# Nanobody substitutions against a DUF669 domain-containing protein

The target was a bacterial DUF669 domain-containing protein.

Target sequence: MPLKITATENTPLPTGEYRVELTAIELVDGQYGQQLRWTFAVHEHGKTLIVYSSPSPSLQSKCMRWASALLGRPIKAGETVDFEALVGRTAIATVVRKRKEDGTEYNAVDDLMPDSDGNPFQ

Starting nanobody, numbered sequentially along the chain: QWQLVESGGGLVQAGGSLRLSCTASGFTVSTNINGWYRQTAGNEREWVAFIYPGGYTKYADSVKGRFTISRDNAKNTVYLQMNSLKPEDTAVYYCATRSVGDPLKQSWGQGTPVTVSS

Folding the sequences together gives this model.
Amino acid sequence: MPLKITATENTPLPTGEYRVELTAIELVDGQYGQQLRWTFAVHEHGKTLIVYSSPSPSLQSKCMRWASALLGRPIKAGETVDFEALVGRTAIATVVRKRKEDGTEYNAVDDLMPDSDGNPFQ
Amino acid sequence: QWQLVESGGGLVQAGGSLRLSCTASGFTVSTNINGWYRQTAGNEREWVAFIYPGGYTKYADSVKGRFTISRDNAKNTVYLQMNSLKPEDTAVYYCATRSVGDPLKQSWGQGTPVTVSS
């Protein structure tokens, strides 16, 4: 079997807006309680972003705002959201560069907005 | 290699029904985003309906309430049930599939023509 591995550069994305697609979402244990781990593929860039939110049920919470962006509609009070059913949905992410104390740059997601293009095949 | 084969197109009178089938090989329909598109002469291909791995569906406004996308995982087949057909639904219908996370990893069927007569 061939052992060929193509090398890639791991440079953070420039600050900007990107179409992202949810590829996984998991409930994980974090330092301060349970968190949702969101895995996004960044279209046209071959990059993956892993970001976290609380699992708070508040309509104003990050996880509910992000679910609303992926659904392309508001979430109503009393509505149950199946977060795993959002896999394959897209949103427009505001991606920024941030710097760690050691000077290393990484990407963070500031916000998600609905993807007004309803066409997953473009 | 991913392949899609459509069937079920044909001539139908307005108000009638058709069910389109799209049989897949080389991948499992439940792991992909699958959809139907249609194209009329002289126009761009337009999306009709999608079904996502978790079962979420999405419909174009022009077909909501009349068309239903579904899948049968045992037969590895995606369906489009088209009811209350109108002459405006006349088009070539295409089945399409793509990978979650990589929109460039996609495949399309050859198309099946549907004609709705008045």
């Amino acid at each position: 079997m061939p052992l060929k591995i193509t090398a890639t550069e791991n440079t953070p994305l420039p600050t900007g807006e990107y179409r992202v697609e949810l590829t996984a979402i998991e409930l994980v244990d974090g330092q301060y309680g349970q968190q949702l781990r969101w895995t996004f593929a960044v279209h046209e860039h071959g990059k993956t972003l892993i970001v976290y939110s609380s699992p708070s049920p508040s309509l104003q919470s990050k996880c509910m705002r992000w679910a609303s962006a992926l659904l392309g509609r508001p979430i109503k009070a009393g509505e149950t959201v199946d977060f795993e059913a959002l896999v394959g949905r897209t949103a427009i992410a505001t991606v920024v560069r941030k710097r760690k104390e050691d000077g290393t740059e990484y990407n963070a997601v500031d916000d998600l907005m609905p993807d007004s293009d309803g066409n997953p095949f473009q | 290699q991913w392949q899609l084969v459509e069937s079920g197109g044909g001539l139908v009178q307005a108000g009638g029904s058709l069910r389109l089938s799209c049989t897949a090989s080389g991948f499992t329909v439940s792991t992909n985003i699958n959809g139907w598109y249609r194209q009329t002469a002289g126009n761009e291909r337009e999306w009709v309906a999608f079904i996502y791995p978790g079962g979420y569906t999405k419909y174009a406004d022009s077909v909501k309430g009349r068309f239903t996308i579904s899948r049968d995982n045992a037969k590895n087949t995606v369906y489009l049930q088209m009811n209350s057909l109108k002459p405006e639904d006349t088009a070539v219908y295409y089945c399409a599939t793509r990978s979650v996370g990589d929109p460039l990893k996609q495949s399309w069927g050859q198309g099946t023509p549907v004609t709705v007569s008045s």

All structures and binding outcomes here are computed predictions that only experiments could confirm.

## 1. A96Y

The nanobody's A96, in CDR3, sat against target F121. With tyrosine there, predicted affinity decreased sharply. No reliable binding geometry emerged, probably because a large ring could not fit where a methyl group had been.

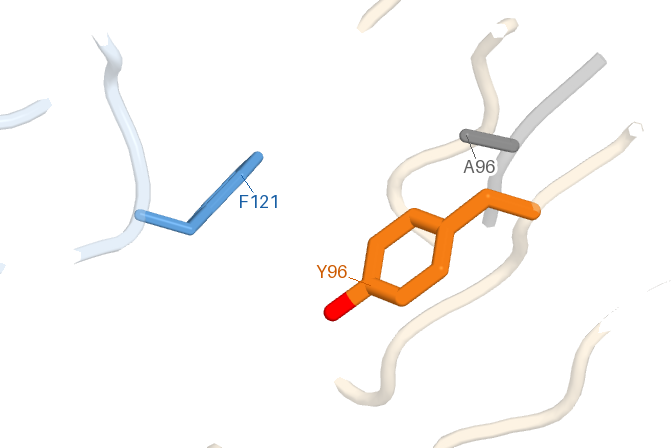
A96Y beside target F121, with the old side chain gray, the new one orange and the target blue. Each close-up shows one of several predicted models, with close polar atoms joined by dashes; the discussion ignores those that don't recur across predictions.

## 2. I33N/K58T/A96I

I33 in CDR1 touched target G88 and P120, K58 in CDR2 hydrogen-bonded to the target's G118 backbone, and A96 met target F121. The variant ranked far worse. It could not be placed with confidence; lost nonpolar contact at 33 or crowding at 96 may have contributed.

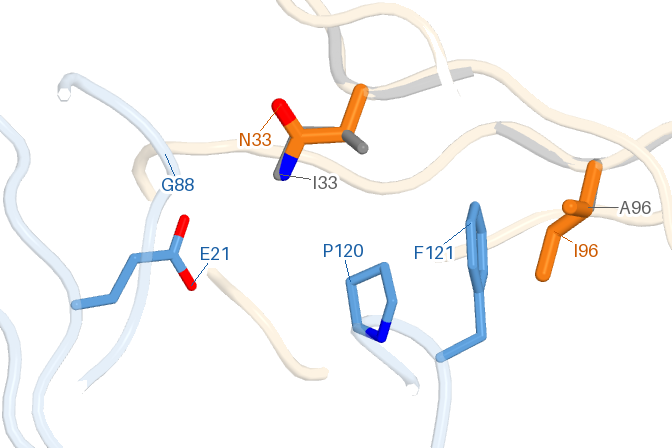
I33N/A96I overlaid on the baseline pose, near target E21, G88, P120 and F121.

## 3. V100H

V100 in CDR3 rested on target T23, V87 and G88. Histidine made a poorer predicted binder. Its contacts were uncertain, but a larger, more polar ring plausibly suited this patch less than compact valine did.

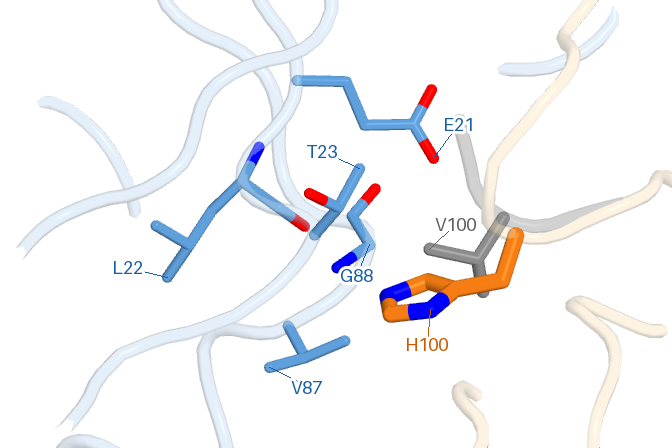
V100H overlaid on the baseline pose, near target T23, V87 and G88.

## 4. Y56E/V100N/G101K

Y56 in CDR2 lay against target L71 and R89. In CDR3, V100 covered the patch around target T23, and the G101 backbone hydrogen-bonded to target E21. This combination was predicted to bind worse. With no dependable complex, the cause stayed open, though a polar residue at 100 or lysine in place of flexible glycine could have disturbed the loop.

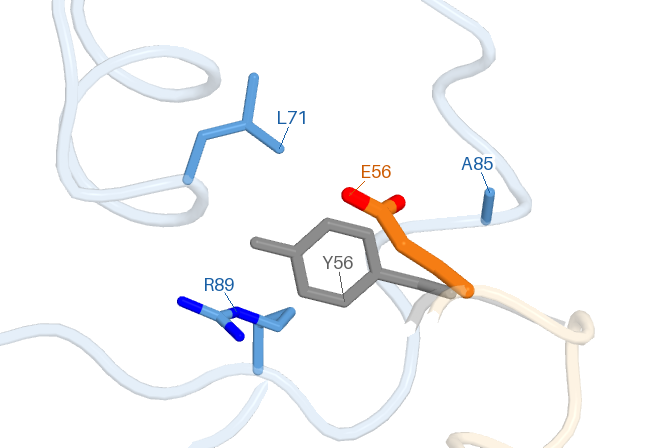
Y56E overlaid on the baseline pose, near target L71, A85 and R89.

## 5. K58I/S99L/G101S

K58 bonded to the target's G118 backbone, while in CDR3, S99 grazed target E21 and G101 bonded to it. Predicted affinity decreased. The binding mode was unresolved. Glycine allows backbone angles that other residues resist, so replacing G101 was one possible cause.

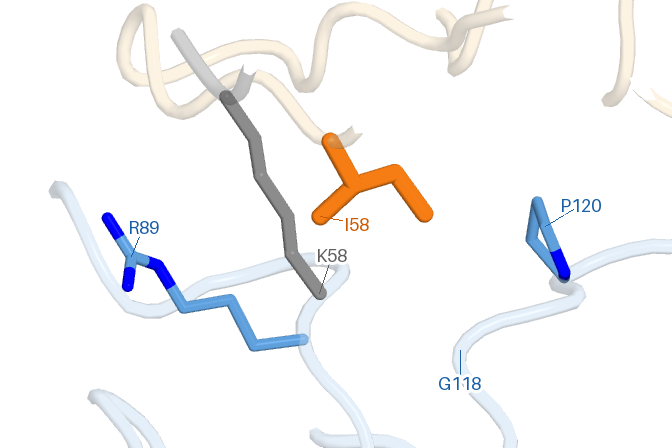
K58I with target R89, G118 and P120.

## 6. I33P/T97V/P103A

I33 contacted target G88 and P120; in CDR3, T97 brushed target F121 and P103 leaned on target H43. The result was a much poorer predicted binder, with no trustworthy orientation. Proline at 33 removed a backbone NH and may have distorted CDR1, while alanine at 103 may have loosened CDR3.

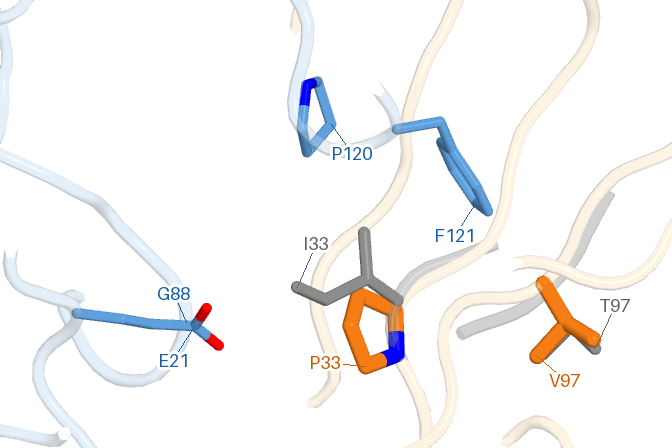
I33P/T97V overlaid on the baseline pose, near target G88, P120 and F121.

## 7. F50H

F50 in CDR2 lay along target N119, P120 and F121. The variant ranked about the same, so the starting design remained the baseline. Histidine touched the same residues, although K58 lost its bond to target G118. A flat ring seemed sufficient here, even a more polar one.

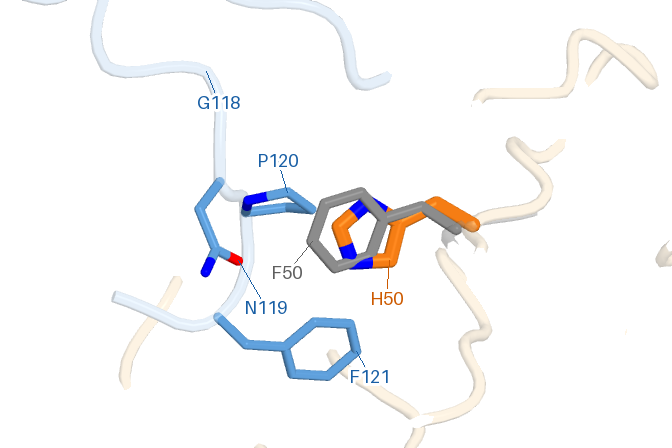
F50H with target G118, N119, P120 and F121.

## 8. Y56G

This substitution removed the CDR2 ring that touched target L71 and R89. Predicted affinity increased greatly, and the variant became the baseline.

G56 only skimmed target A85, so new contacts did not explain the gain. The tyrosine may have obstructed CDR2's approach, or glycine may have allowed a more comfortable turn. A side chain can touch the target and still be a net cost.

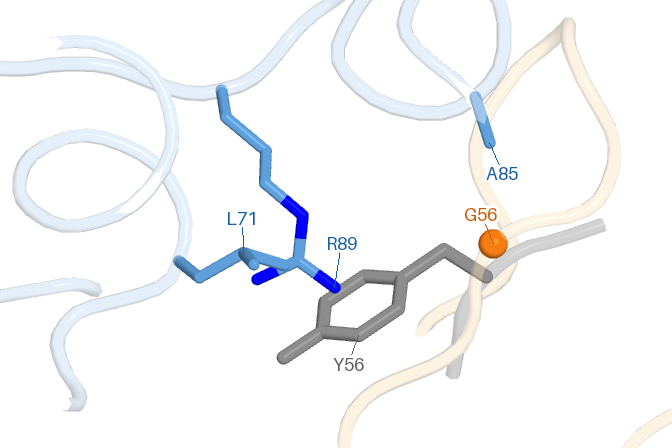
Y56G with target L71, A85 and R89.

## 9. V100F

In the baseline carrying Y56G, V100 touched target T23 and V87. The phenylalanine variant was predicted to bind far worse and had no well-defined placement. Together with V100H, this suggested that the site had little room for a ring, whether polar or hydrophobic.

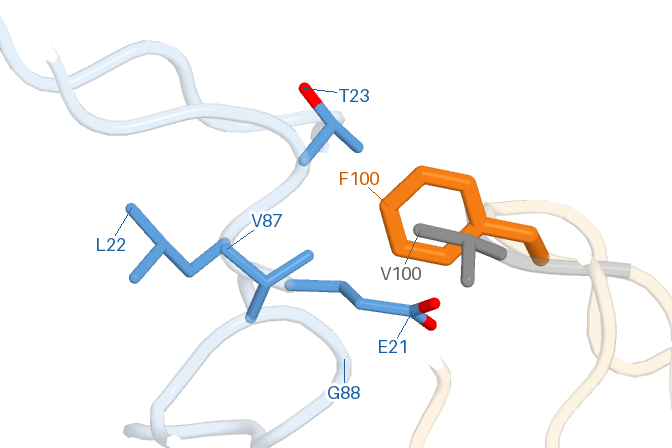
V100F with target T23, V87 and G88.

## 10. R98Y/S99T/G101M

R98 in CDR3 formed a salt bridge with target E21, hydrogen-bonded to the target's P120 backbone, and lay against target P120 and F121. S99 grazed target E21, and G101 bonded to it. Predicted affinity decreased steeply. No credible complex emerged. Losing arginine's charge and reach was a likely cause, though the other substitutions could have shared the blame.

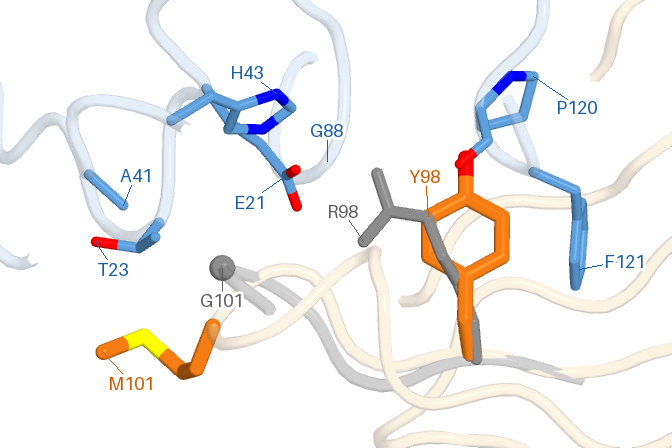
R98Y/G101M overlaid on the baseline pose, near target E21, H43, P120 and F121.

## 11. A96Y

A96 still touched target F121 when this substitution was repeated alongside G56. It again ranked far worse, without a reliable fit. The change in CDR2 had apparently made no extra room at 96.

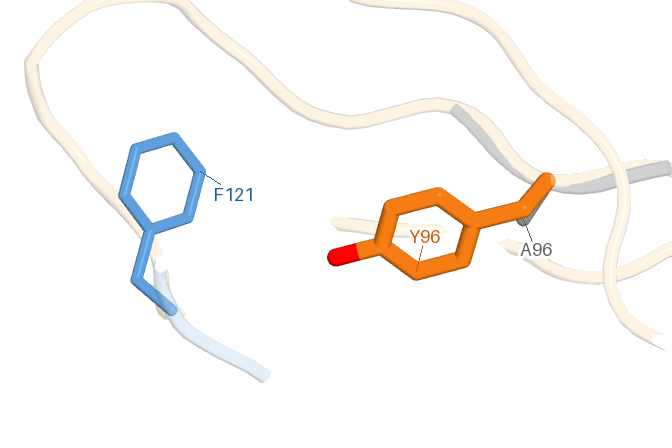
A96Y next to target F121.

## 12. K58D/L104Y/Q106K

K58 bonded to the target's G118 backbone. In CDR3, L104 had no consistent partner and Q106 rested against target F121. The variant was a better predicted binder, and all three substitutions joined the baseline.

D58 formed a salt bridge with target R89, and Y104 lay against target E44 and hydrogen-bonded to it. K106 kept only marginal contact with target F121, which the nanobody's I33 now reached. Swapping a positive charge for a negative one near an arginine probably helped, as might offering a hydroxyl to a glutamate, but neither was tested alone.

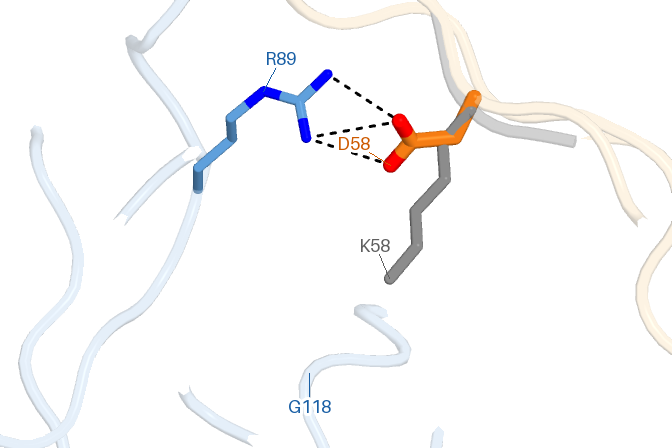
K58D with target R89 and G118.

## 13. I33N/P53Y/D58Q

I33 touched target G88, P120 and F121, P53 in CDR2 met target V87, and D58 paired with target R89. This variant was predicted to bind much worse.

N33 hydrogen-bonded to target E21 and the target's G88 backbone, and Y53 stayed against target V87. Elsewhere, G54 gained a backbone bond to target V87, Y52 reached target P120, and V100 reached target G88. However, the salt bridge at 58 vanished, as did position 33's contact with the target's P120 and F121 rings. Those losses may have outweighed the added contacts.

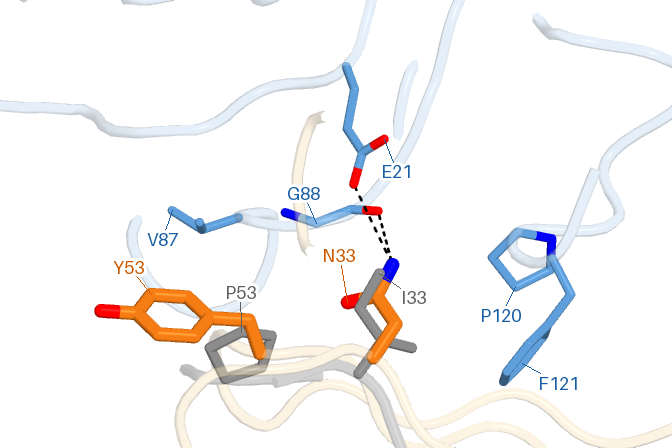
I33N/P53Y with target E21, V87, G88, P120 and F121.

## 14. G35D/F50M/D58N

G35 in CDR1 lightly touched target F121, F50 lay against target P120 and F121, and D58 bridged to target R89. Predicted affinity decreased heavily, and the interface could not be modelled reliably. A carboxylate beside a hydrophobic ring, a lost aromatic surface and a neutralized salt bridge were all plausible causes.

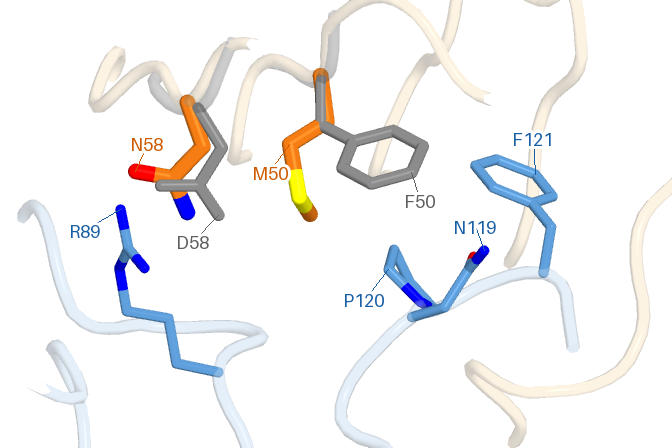
F50M/D58N overlaid on the baseline pose, near target R89, N119, P120 and F121.

## 15. D58Y/R98Y/Y104R

D58 and R98 formed salt bridges with target R89 and E21, respectively, and Y104 bonded to target E44. The combination ranked far worse. Its geometry was uncertain, but removing both charge pairs probably cost more than an arginine near target E44 could repay.

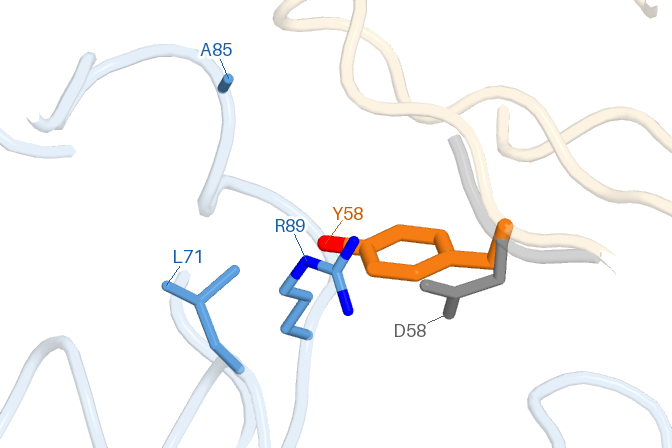
D58Y overlaid on the baseline pose, near target L71, A85 and R89.

## 16. R98I

This step changed only R98, which linked target E21, P120 and F121. Isoleucine gave a far poorer predicted binder with no convincing placement. That isolated the importance of R98: a short, branched hydrocarbon presumably could not replace a side chain supplying charge, hydrogen bonding and nonpolar contact together.

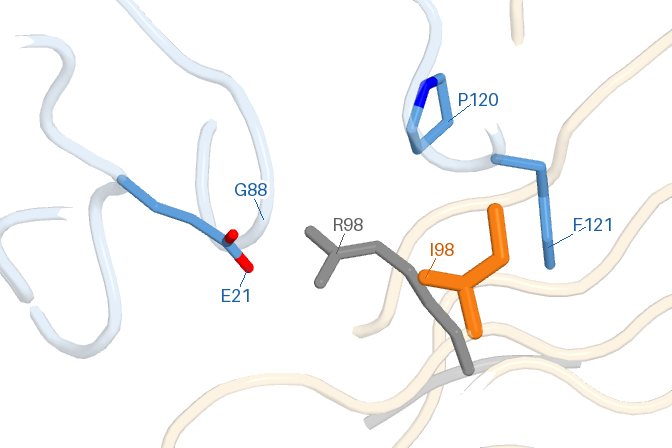
R98I overlaid on the baseline pose, near target E21, G88, P120 and F121.

## 17. N34Y/P53W/P103L

N34 in CDR1 grazed target F121, P53 touched target V87, and P103 touched target H43. Predicted affinity decreased greatly. No dependable contacts were available to explain why, though added bulk and the loss of two prolines could have reshaped the loops.

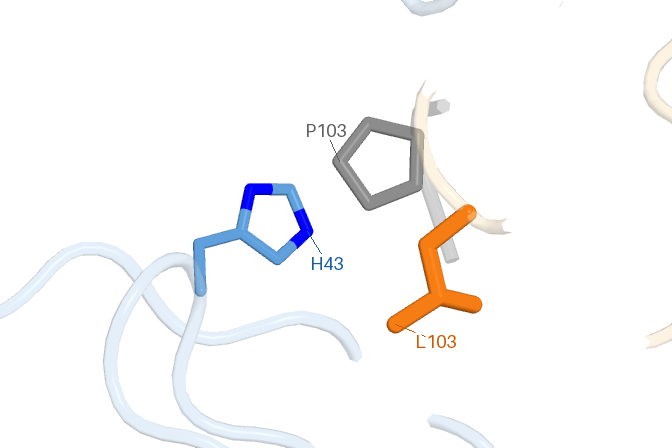
P103L overlaid on the baseline pose, near target H43.

## 18. S99A/D102N/K106Q

Within CDR3, S99 skimmed target E21, D102 had no stable partner, and K106 brushed target F121. Predicted affinity was essentially unchanged, and the baseline was kept. Q106 regained contact with target F121 as I33 lost it, while A99 and N102 stayed peripheral. This hinted that Q106K had contributed little in step 12.

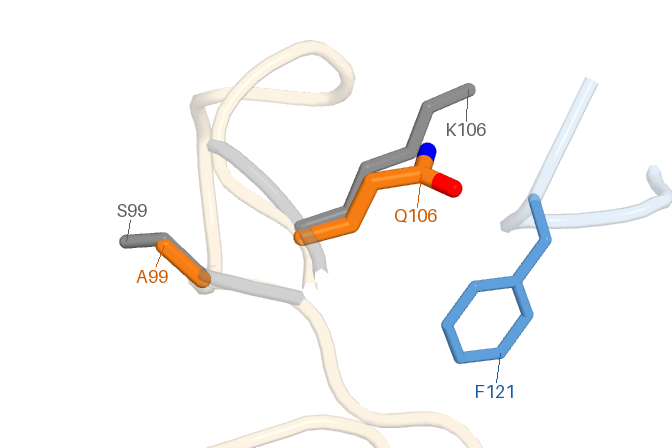
S99A/K106Q with target F121.

## The final design and what the predictions favored

The best design came from step 12 and carried Y56G/K58D/L104Y/Q106K. It was predicted to bind far better than the start, with moderate confidence in the modelled interface.

Final sequence: QWQLVESGGGLVQAGGSLRLSCTASGFTVSTNINGWYRQTAGNEREWVAFIYPGGGTDYADSVKGRFTISRDNAKNTVYLQMNSLKPEDTAVYYCATRSVGDPYKKSWGQGTPVTVSS

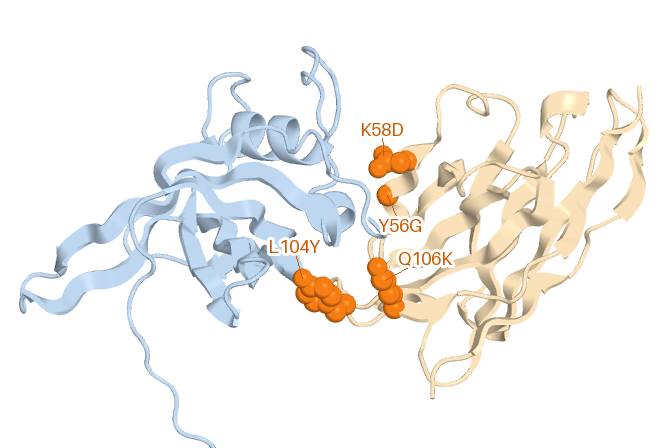
The final complex, with the target pale blue, the nanobody pale orange and side chains differing from the start as orange spheres.

The predictions favored surrounding target P120 and F121 with nonpolar and aromatic surfaces, supplied by the nanobody's I33, Y37, F50, A96 and W108. Position 96 did best small, while 50 tolerated histidine. Framework Y37, which also hydrogen-bonded to target N119, and W108 were never varied.

Around that core, they favored complementary polar groups: arginine at 98 for target E21 and, tested together, aspartate at 58 for target R89 and tyrosine at 104 for target E44. They also preferred glycine at 56 and compact valine at 100, beside target T23.

The clearest things to avoid were rings at 96 or 100, tyrosine at 56 and loss of R98. Variants replacing the nanobody's I33, P53, D58, G101 or P103 also ranked worse, but always carried other substitutions, so the case for keeping each of those residues was less certain.